The binder covers a patch of a GIY-YIG domain-containing protein where strands, neighboring loops and a helix near the C-terminus form one surface. It is a nanobody, numbered sequentially along its chain. Nothing here was made or tested: structures and binding effects are all computed.

Target sequence: MPEKENGIVVYMLQCIDGTLYTGWTNHLEKRLAAHNAGRGAKYTRSRRPVHLVYQEAQPDRSAALRREAEIKRLTRLQKLALIHGRPLD

Starting nanobody: QVQLQESGGGLVQAGGSLRLSCAASGTTIENYIMGWYRQAPGKQREWVAGILLYGITHYADFVKGRFTISRDNAKNTVFLQMNSLKPEDTAVYYCNRGPAGIGGGDGPWGKGTQVTVSS

A model of the two together, with the target as the first chain:
Amino acid sequence: MPEKENGIVVYMLQCIDGTLYTGWTNHLEKRLAAHNAGRGAKYTRSRRPVHLVYQEAQPDRSAALRREAEIKRLTRLQKLALIHGRPLD
Amino acid sequence: QVQLQESGGGLVQAGGSLRLSCAASGTTIENYIMGWYRQAPGKQREWVAGILLYGITHYADFVKGRFTISRDNAKNTVFLQMNSLKPEDTAVYYCNRGPAGIGGGDGPWGKGTQVTVSS
Repeated sequence: MPEKENGIVVYMLQCIDGTLYTGWTNHLEKRLAAHNAGRGAKYTRSRRPVHLVYQEAQPDRSAALRREAEIKRLTRLQKLALIHGRPLD
Repeated sequence: QVQLQESGGGLVQAGGSLRLSCAASGTTIENYIMGWYRQAPGKQREWVAGILLYGITHYADFVKGRFTISRDNAKNTVFLQMNSLKPEDTAVYYCNRGPAGIGGGDGPWGKGTQVTVSS
């Protein structure tokens, strides 16, 4: 059961240049719309349109921040592995 | 309802080539990540190749430049060109929309297409 207004997620976007952006939010639909409207982040503003390619639920903001940091430290290949559901090394 | 149908498999000698196709229905593939997977008897299904939006591709290490994933959005079809085939490539090959993070892959897996590489 999706809980968009209460749902805390860590997510990745694919930008038009092929790069991957990692973030977290408690309102994914609104956040994605903001990114594509140019009101999301400086990084994605110049790289629109962006598309959601990964999300995972988190129990609270602290867990989301820790998981976001973990994902940001992954190599591009590891991020792609996550996106396609294969085990990380 | 999303359905994916794989085709193009067959029996080929080592060193040969095959081109697999994955026709989608119930969805357009244009705005989705797509992947190819394979499963040999008694083994778990493993990821082979993926294609993101804007033509960005990536491959499992064992591919070593031998396979190329592509898509034709007008035909709503994903392809896997397999060259320099080896006996260890023998498996049933499946396509799917990317499984993680976006609703888990859409729909059930198809029947797949058998690739058999003889020495």

Every mutation is in the binder, and each trial is built on and compared with the running best.

Q: What does Ile33Pro, in CDR1, do to the starting design?

A: It is predicted to stabilize the complex and becomes the running best. Isoleucine rests against target Val53 and His84; proline keeps Val53 and trades His84 for Ile83. Its compact ring probably suits these two nonpolar side chains.

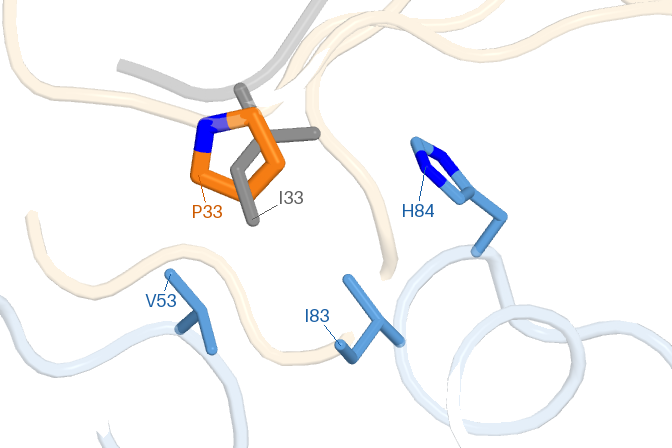
Ile33Pro near target Val53, Ile83 and His84, with the old side chain gray, the new orange and target residues blue. These views use one predicted model apiece and draw its polar contacts as dashes; the text follows the consensus of the predictions, so the two can differ.

Q: What follows from Ile56Asp in CDR2 with Gly98Ser and Ile102Asn in CDR3?

A: The calculation favors the trio, which carries forward. All three positions previously only grazed the target. Now Asp56 forms a salt bridge with target Arg76, Ser98 packs against Ile83, and Asn102 hydrogen-bonds to the Ala57 backbone. Binder Tyr54 also gains contacts, so the credit cannot be apportioned.

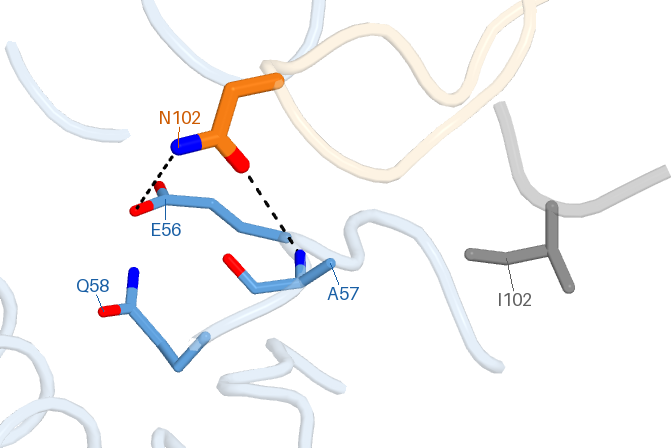
Ile102Asn near target Glu56, Ala57 and Gln58, with the old binder overlaid on the new pose.

Q: How does Gly35Tyr, in CDR1, fare?

A: It is predicted to destabilize the complex severely, leaving no reliable binding arrangement. Glycine just brushes target His84, and there may be no room for a ring.

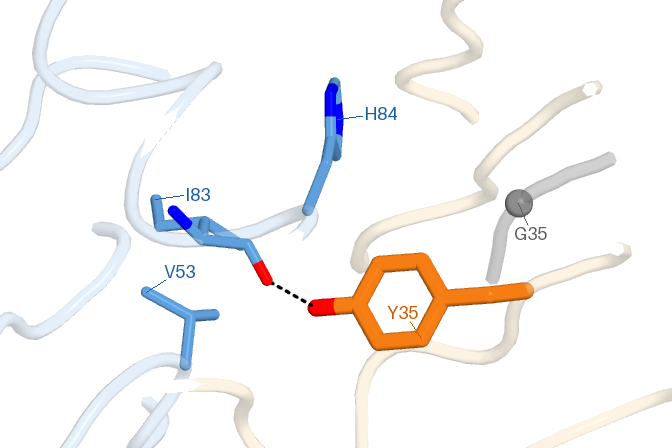
Gly35Tyr near target Val53, Ile83 and His84.

Q: What about Tyr54Asp in CDR2 with Gly103Leu in CDR3?

A: This pair is expected to reduce affinity. Tyrosine packs against target Gln14, Ile16 and His51 and hydrogen-bonds to His51 and the Pro49 backbone. Aspartate offers only a hydrogen bond to Gln14, while Leu103 merely skims target Gln55. Losing the ring is a plausible cause.

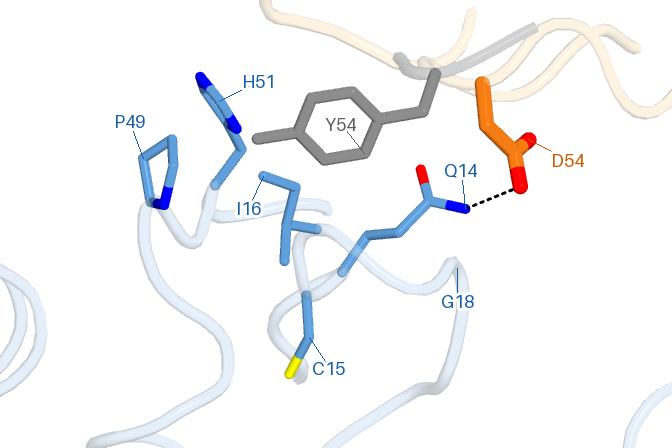
Tyr54Asp near target Gln14, Ile16, Pro49 and His51.

Q: What happens with Tyr54Phe alone?

A: The variant is predicted to bind much more weakly. Phenylalanine keeps the packing and adds target Cys15, but both hydrogen bonds disappear. In this setting, the hydroxyl appears to matter.

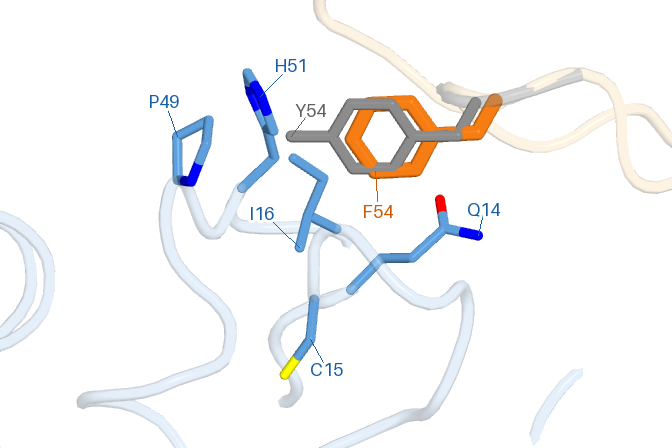
Tyr54Phe near target Gln14, Cys15, Ile16, Pro49 and His51.

Q: How do Ile51Thr and Tyr54Asn in CDR2 combine with Gly101Phe in CDR3?

A: The calculation strongly disfavors them and finds no dependable pose. The binder gives up its Tyr54 ring and adds bulk where glycine lay close to target Tyr54 and Gln55; no single mutation can be blamed.

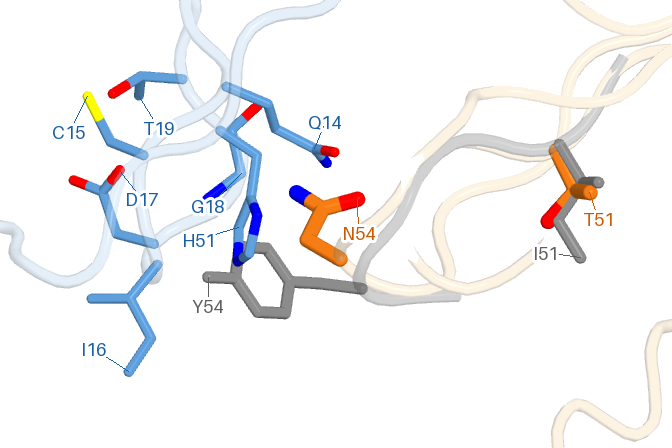
Tyr54Asn and Ile51Thr, overlaid on the earlier pose, near target Gln14, Ile16 and His51.

Q: What does Asn102Arg do in CDR3?

A: Predicted binding is essentially unchanged, so asparagine stays. Arginine loses the hydrogen bond to the target Ala57 backbone and only grazes target Leu52 and Gln55, suggesting that bond contributes little.

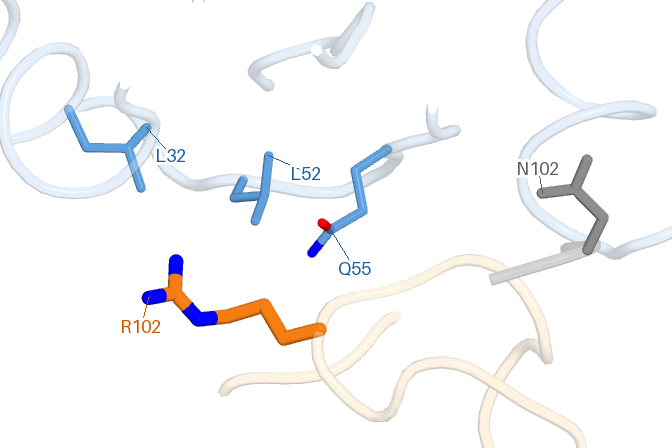
Asn102Arg near target Leu32, Leu52 and Gln55, with the old binder overlaid on the new pose.

Q: What comes of Tyr54Leu and Asp56Asn with Ala100Gly in CDR3?

A: Together they are predicted to diminish binding. Leucine packs against target Gln14 and Ile16 but misses His51, and neutral Asn56 exchanges the Arg76 salt bridge for a hydrogen bond to Gln14. New backbone bonds, from Leu54 to target Gln14 and Gly100 to Ile83, apparently fail to compensate.

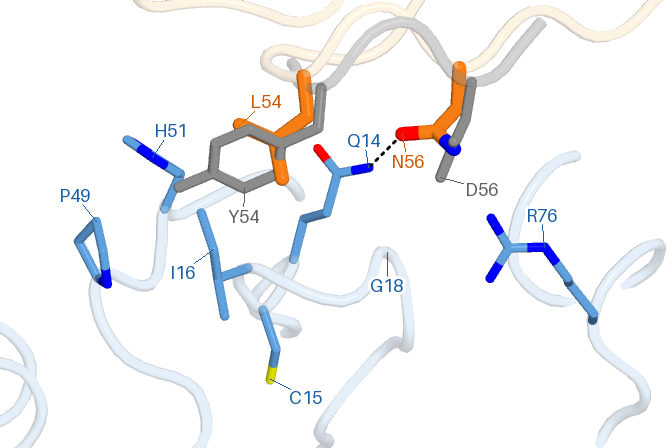
Tyr54Leu and Asp56Asn near target Gln14, Ile16, His51 and Arg76.

Q: How do Leu53Phe and Tyr54Phe in CDR2 fare with Pro99Gly in CDR3?

A: They are predicted to boost binding and become the running best. Phe53 keeps leucine's contacts with target Gln14 and His51. Phe54 lacks the hydroxyl, but bonds to Gln14 through its backbone and packs against target Gln14, Cys15, Ile16, Pro49 and His51. Gly99 forms backbone hydrogen bonds with target Gln55 and Ile83, helped perhaps by flexibility and an amide hydrogen that proline lacks. Since Tyr54Phe alone was disfavored, its effect seems to depend on its companions.

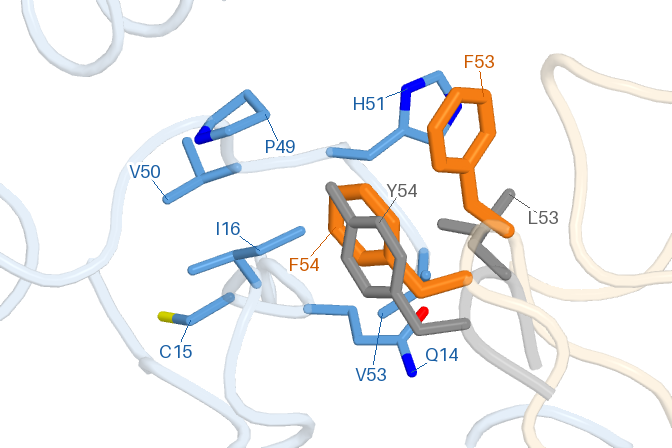
Tyr54Phe and Leu53Phe near target Gln14, Ile16, Pro49, His51 and Val53.

Q: What about Asn31Leu in CDR1 with Gly103Tyr and Gly104Tyr in CDR3?

A: Weaker binding is predicted. Leu31 gains a backbone hydrogen bond to target His51, but the tyrosines, replacing glycines near target Gly85, find only a faint contact with Pro87. They may restrict the loop for little return.

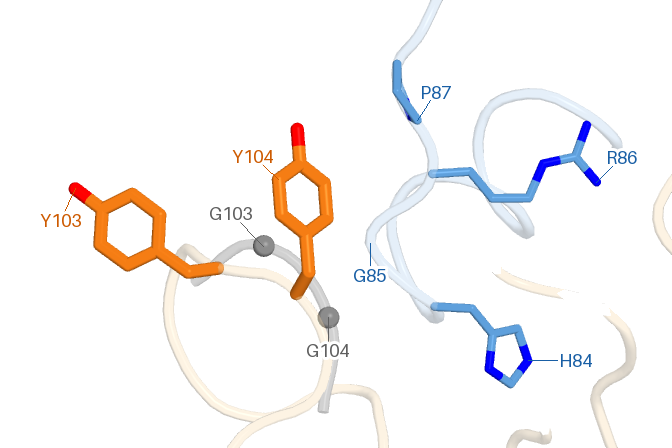
Gly103Tyr and Gly104Tyr near target His84, Gly85, Arg86 and Pro87.

Q: What is the effect of Tyr32Gly, in CDR1?

A: It is expected to reduce affinity, although neither residue steadily touches the target. Binder Phe54 loses target Pro49 while binder Leu52 gains Leu80, so the tyrosine may support the loops indirectly.

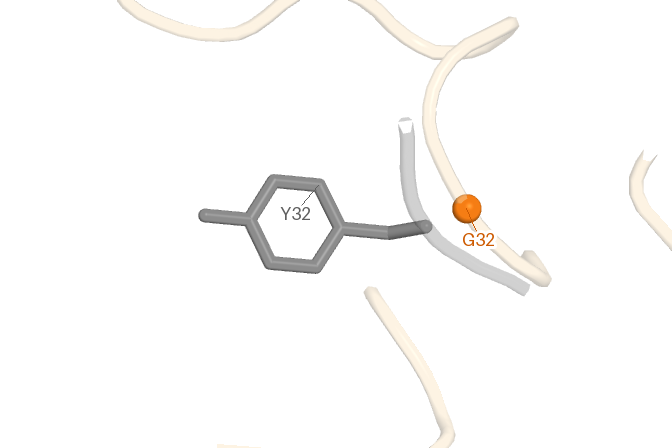
Tyr32Gly, with no target residue close enough to draw.

Q: How does Pro33Thr fare with Phe54Trp?

A: A large destabilization is predicted. Threonine keeps target Val53 but loses Ile83. Tryptophan packs against the same residues as phenylalanine, yet loses the backbone bond to target Gln14. Either change could be responsible.

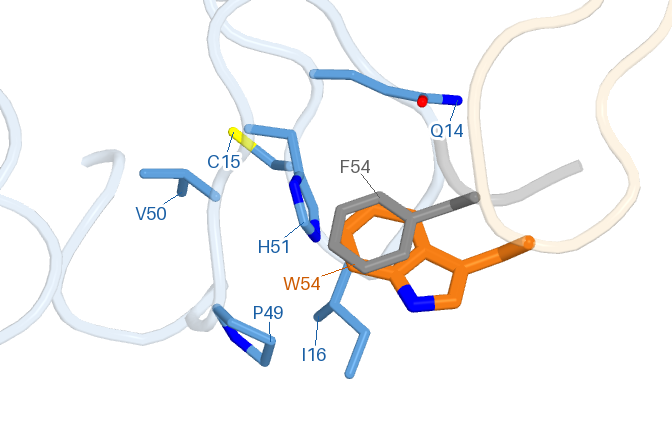
Phe54Trp near target Gln14, Cys15, Ile16, Pro49 and His51.

Q: What follows from Phe54Arg with Gly105Ser in CDR3?

A: The pair is expected to reduce affinity sharply. Charged, flexible arginine retains only a glancing contact with target Ile16, probably a poor substitute for a flat ring. Binder Gly101 also loses its backbone bond to target Gln55. Position 105 has no steady contact either way.

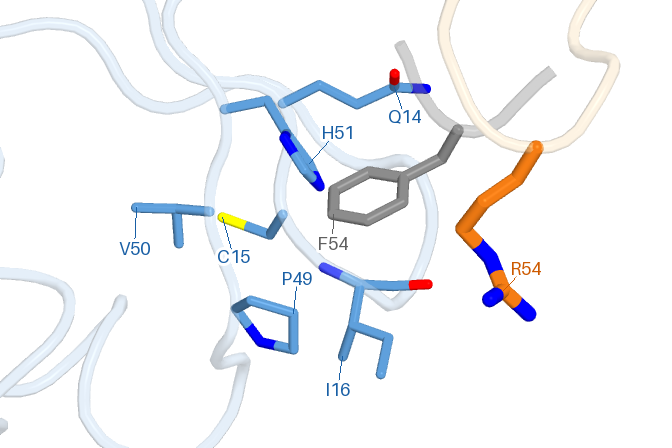
Phe54Arg near target Gln14, Ile16, Pro49 and His51.

Q: What do Phe54Leu, Ser98Gly and Gly104Leu do together?

A: They are predicted to diminish binding greatly. Leu54 reaches only target Gln14 and Ile16, and binder positions 53 and 54 both lose their backbone bonds to Gln14. Gly98 forfeits serine's packing against target Ile83 and His84 and its hydrogen bond to His84. Leu104 finds no lasting partner.

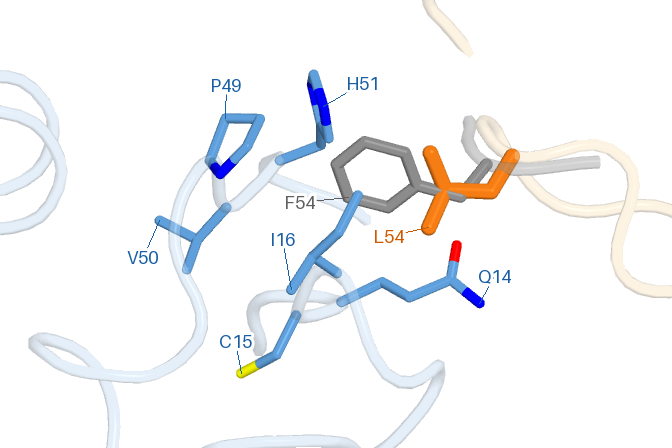
Phe54Leu near target Gln14, Ile16, Pro49 and His51.

Q: What about Leu52Val in CDR2 with Ala100Gly and Gly101Ile?

A: This set is heavily disfavored by the calculation, with no trustworthy pose. Valine shortens a side chain that packed against target Gln14, and isoleucine might crowd the spot where Gly101 bonded to the target Gln55 backbone. Both explanations are tentative.

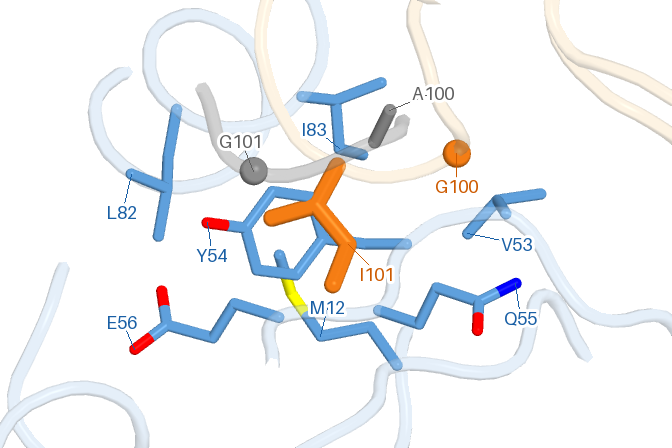
Gly101Ile and Ala100Gly, overlaid on the earlier pose, near target Tyr54, Gln55 and Ile83.

Q: How do Asn31Tyr, Phe53His and Ala100Pro fare?

A: The variant is predicted to bind far more weakly. His53 preserves the contacts with target Gln14 and His51, and Tyr31 has no steady partner. Binder Gly99 loses its backbone bond to target Gln55, possibly because the adjacent proline constrains the loop.

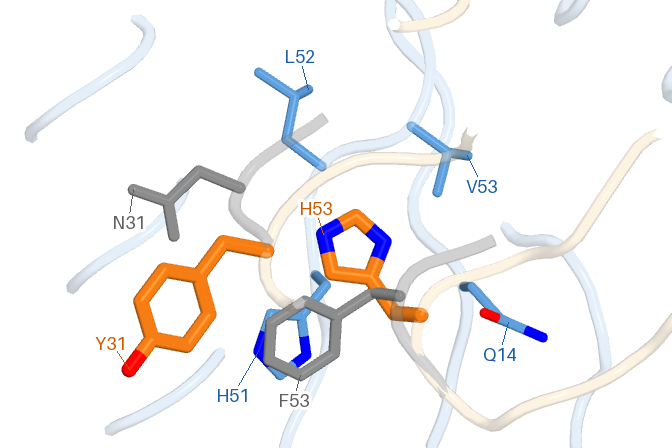
Phe53His and Asn31Tyr near target Gln14, His51, Leu52 and Val53.

Q: What comes of Ile51Leu with Asn102Arg?

A: The pair is expected to enhance affinity and is kept. Position 51 still only brushes target His84, and position 102 has no steady contact before or after. Binder Leu52 regains target Leu80, but it also does so in disfavored variants, so the contacts leave this gain unexplained.

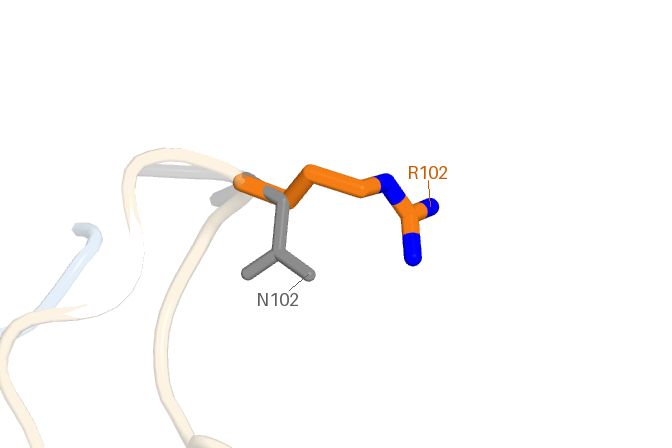
Asn102Arg, with no target residue close enough to draw.

That design is the overall best, predicted to bind far more tightly than the start, with a confidently modelled interface.

Final nanobody: QVQLQESGGGLVQAGGSLRLSCAASGTTIENYPMGWYRQAPGKQREWVAGLLFFGDTHYADFVKGRFTISRDNAKNTVFLQMNSLKPEDTAVYYCNRSGAGRGGGDGPWGKGTQVTVSS

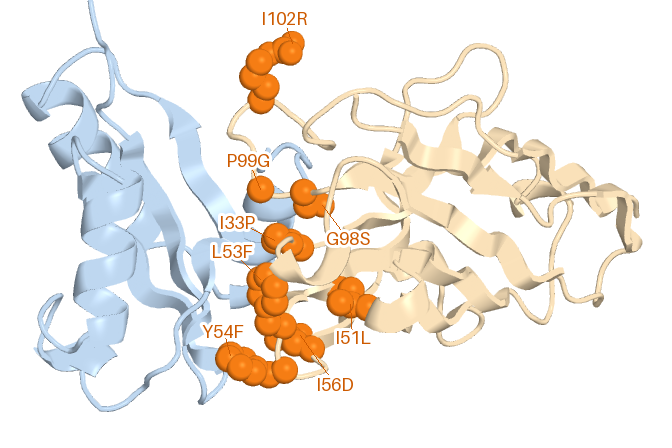
The final complex, target pale blue and binder pale orange, with side chains that differ from the start as orange spheres.

For this target, the predictions favor an aromatic ring at binder position 54, against target Gln14, Ile16 and His51: tyrosine in the earlier setting, phenylalanine alongside Phe53 and Gly99. Nearby, they favor nonpolar Leu52 and Phe53 over target Val53, and acidic Asp56 facing Arg76. Compact Pro33 suits target Val53 and Ile83, while small, polar Ser98 joins the unchanged Tyr37, Trp47 and His58 around target His84. Glycines at binder positions 99 and 101 allow backbone pairing with target Gln55.

The predictions argue against tyrosine at binder position 35 and against stripping Tyr32 to glycine. Less certainly, since these mutations came in groups, they disfavor nonaromatic residues or tryptophan at 54, proline at 100, and bulky side chains at 101, 103 and 104.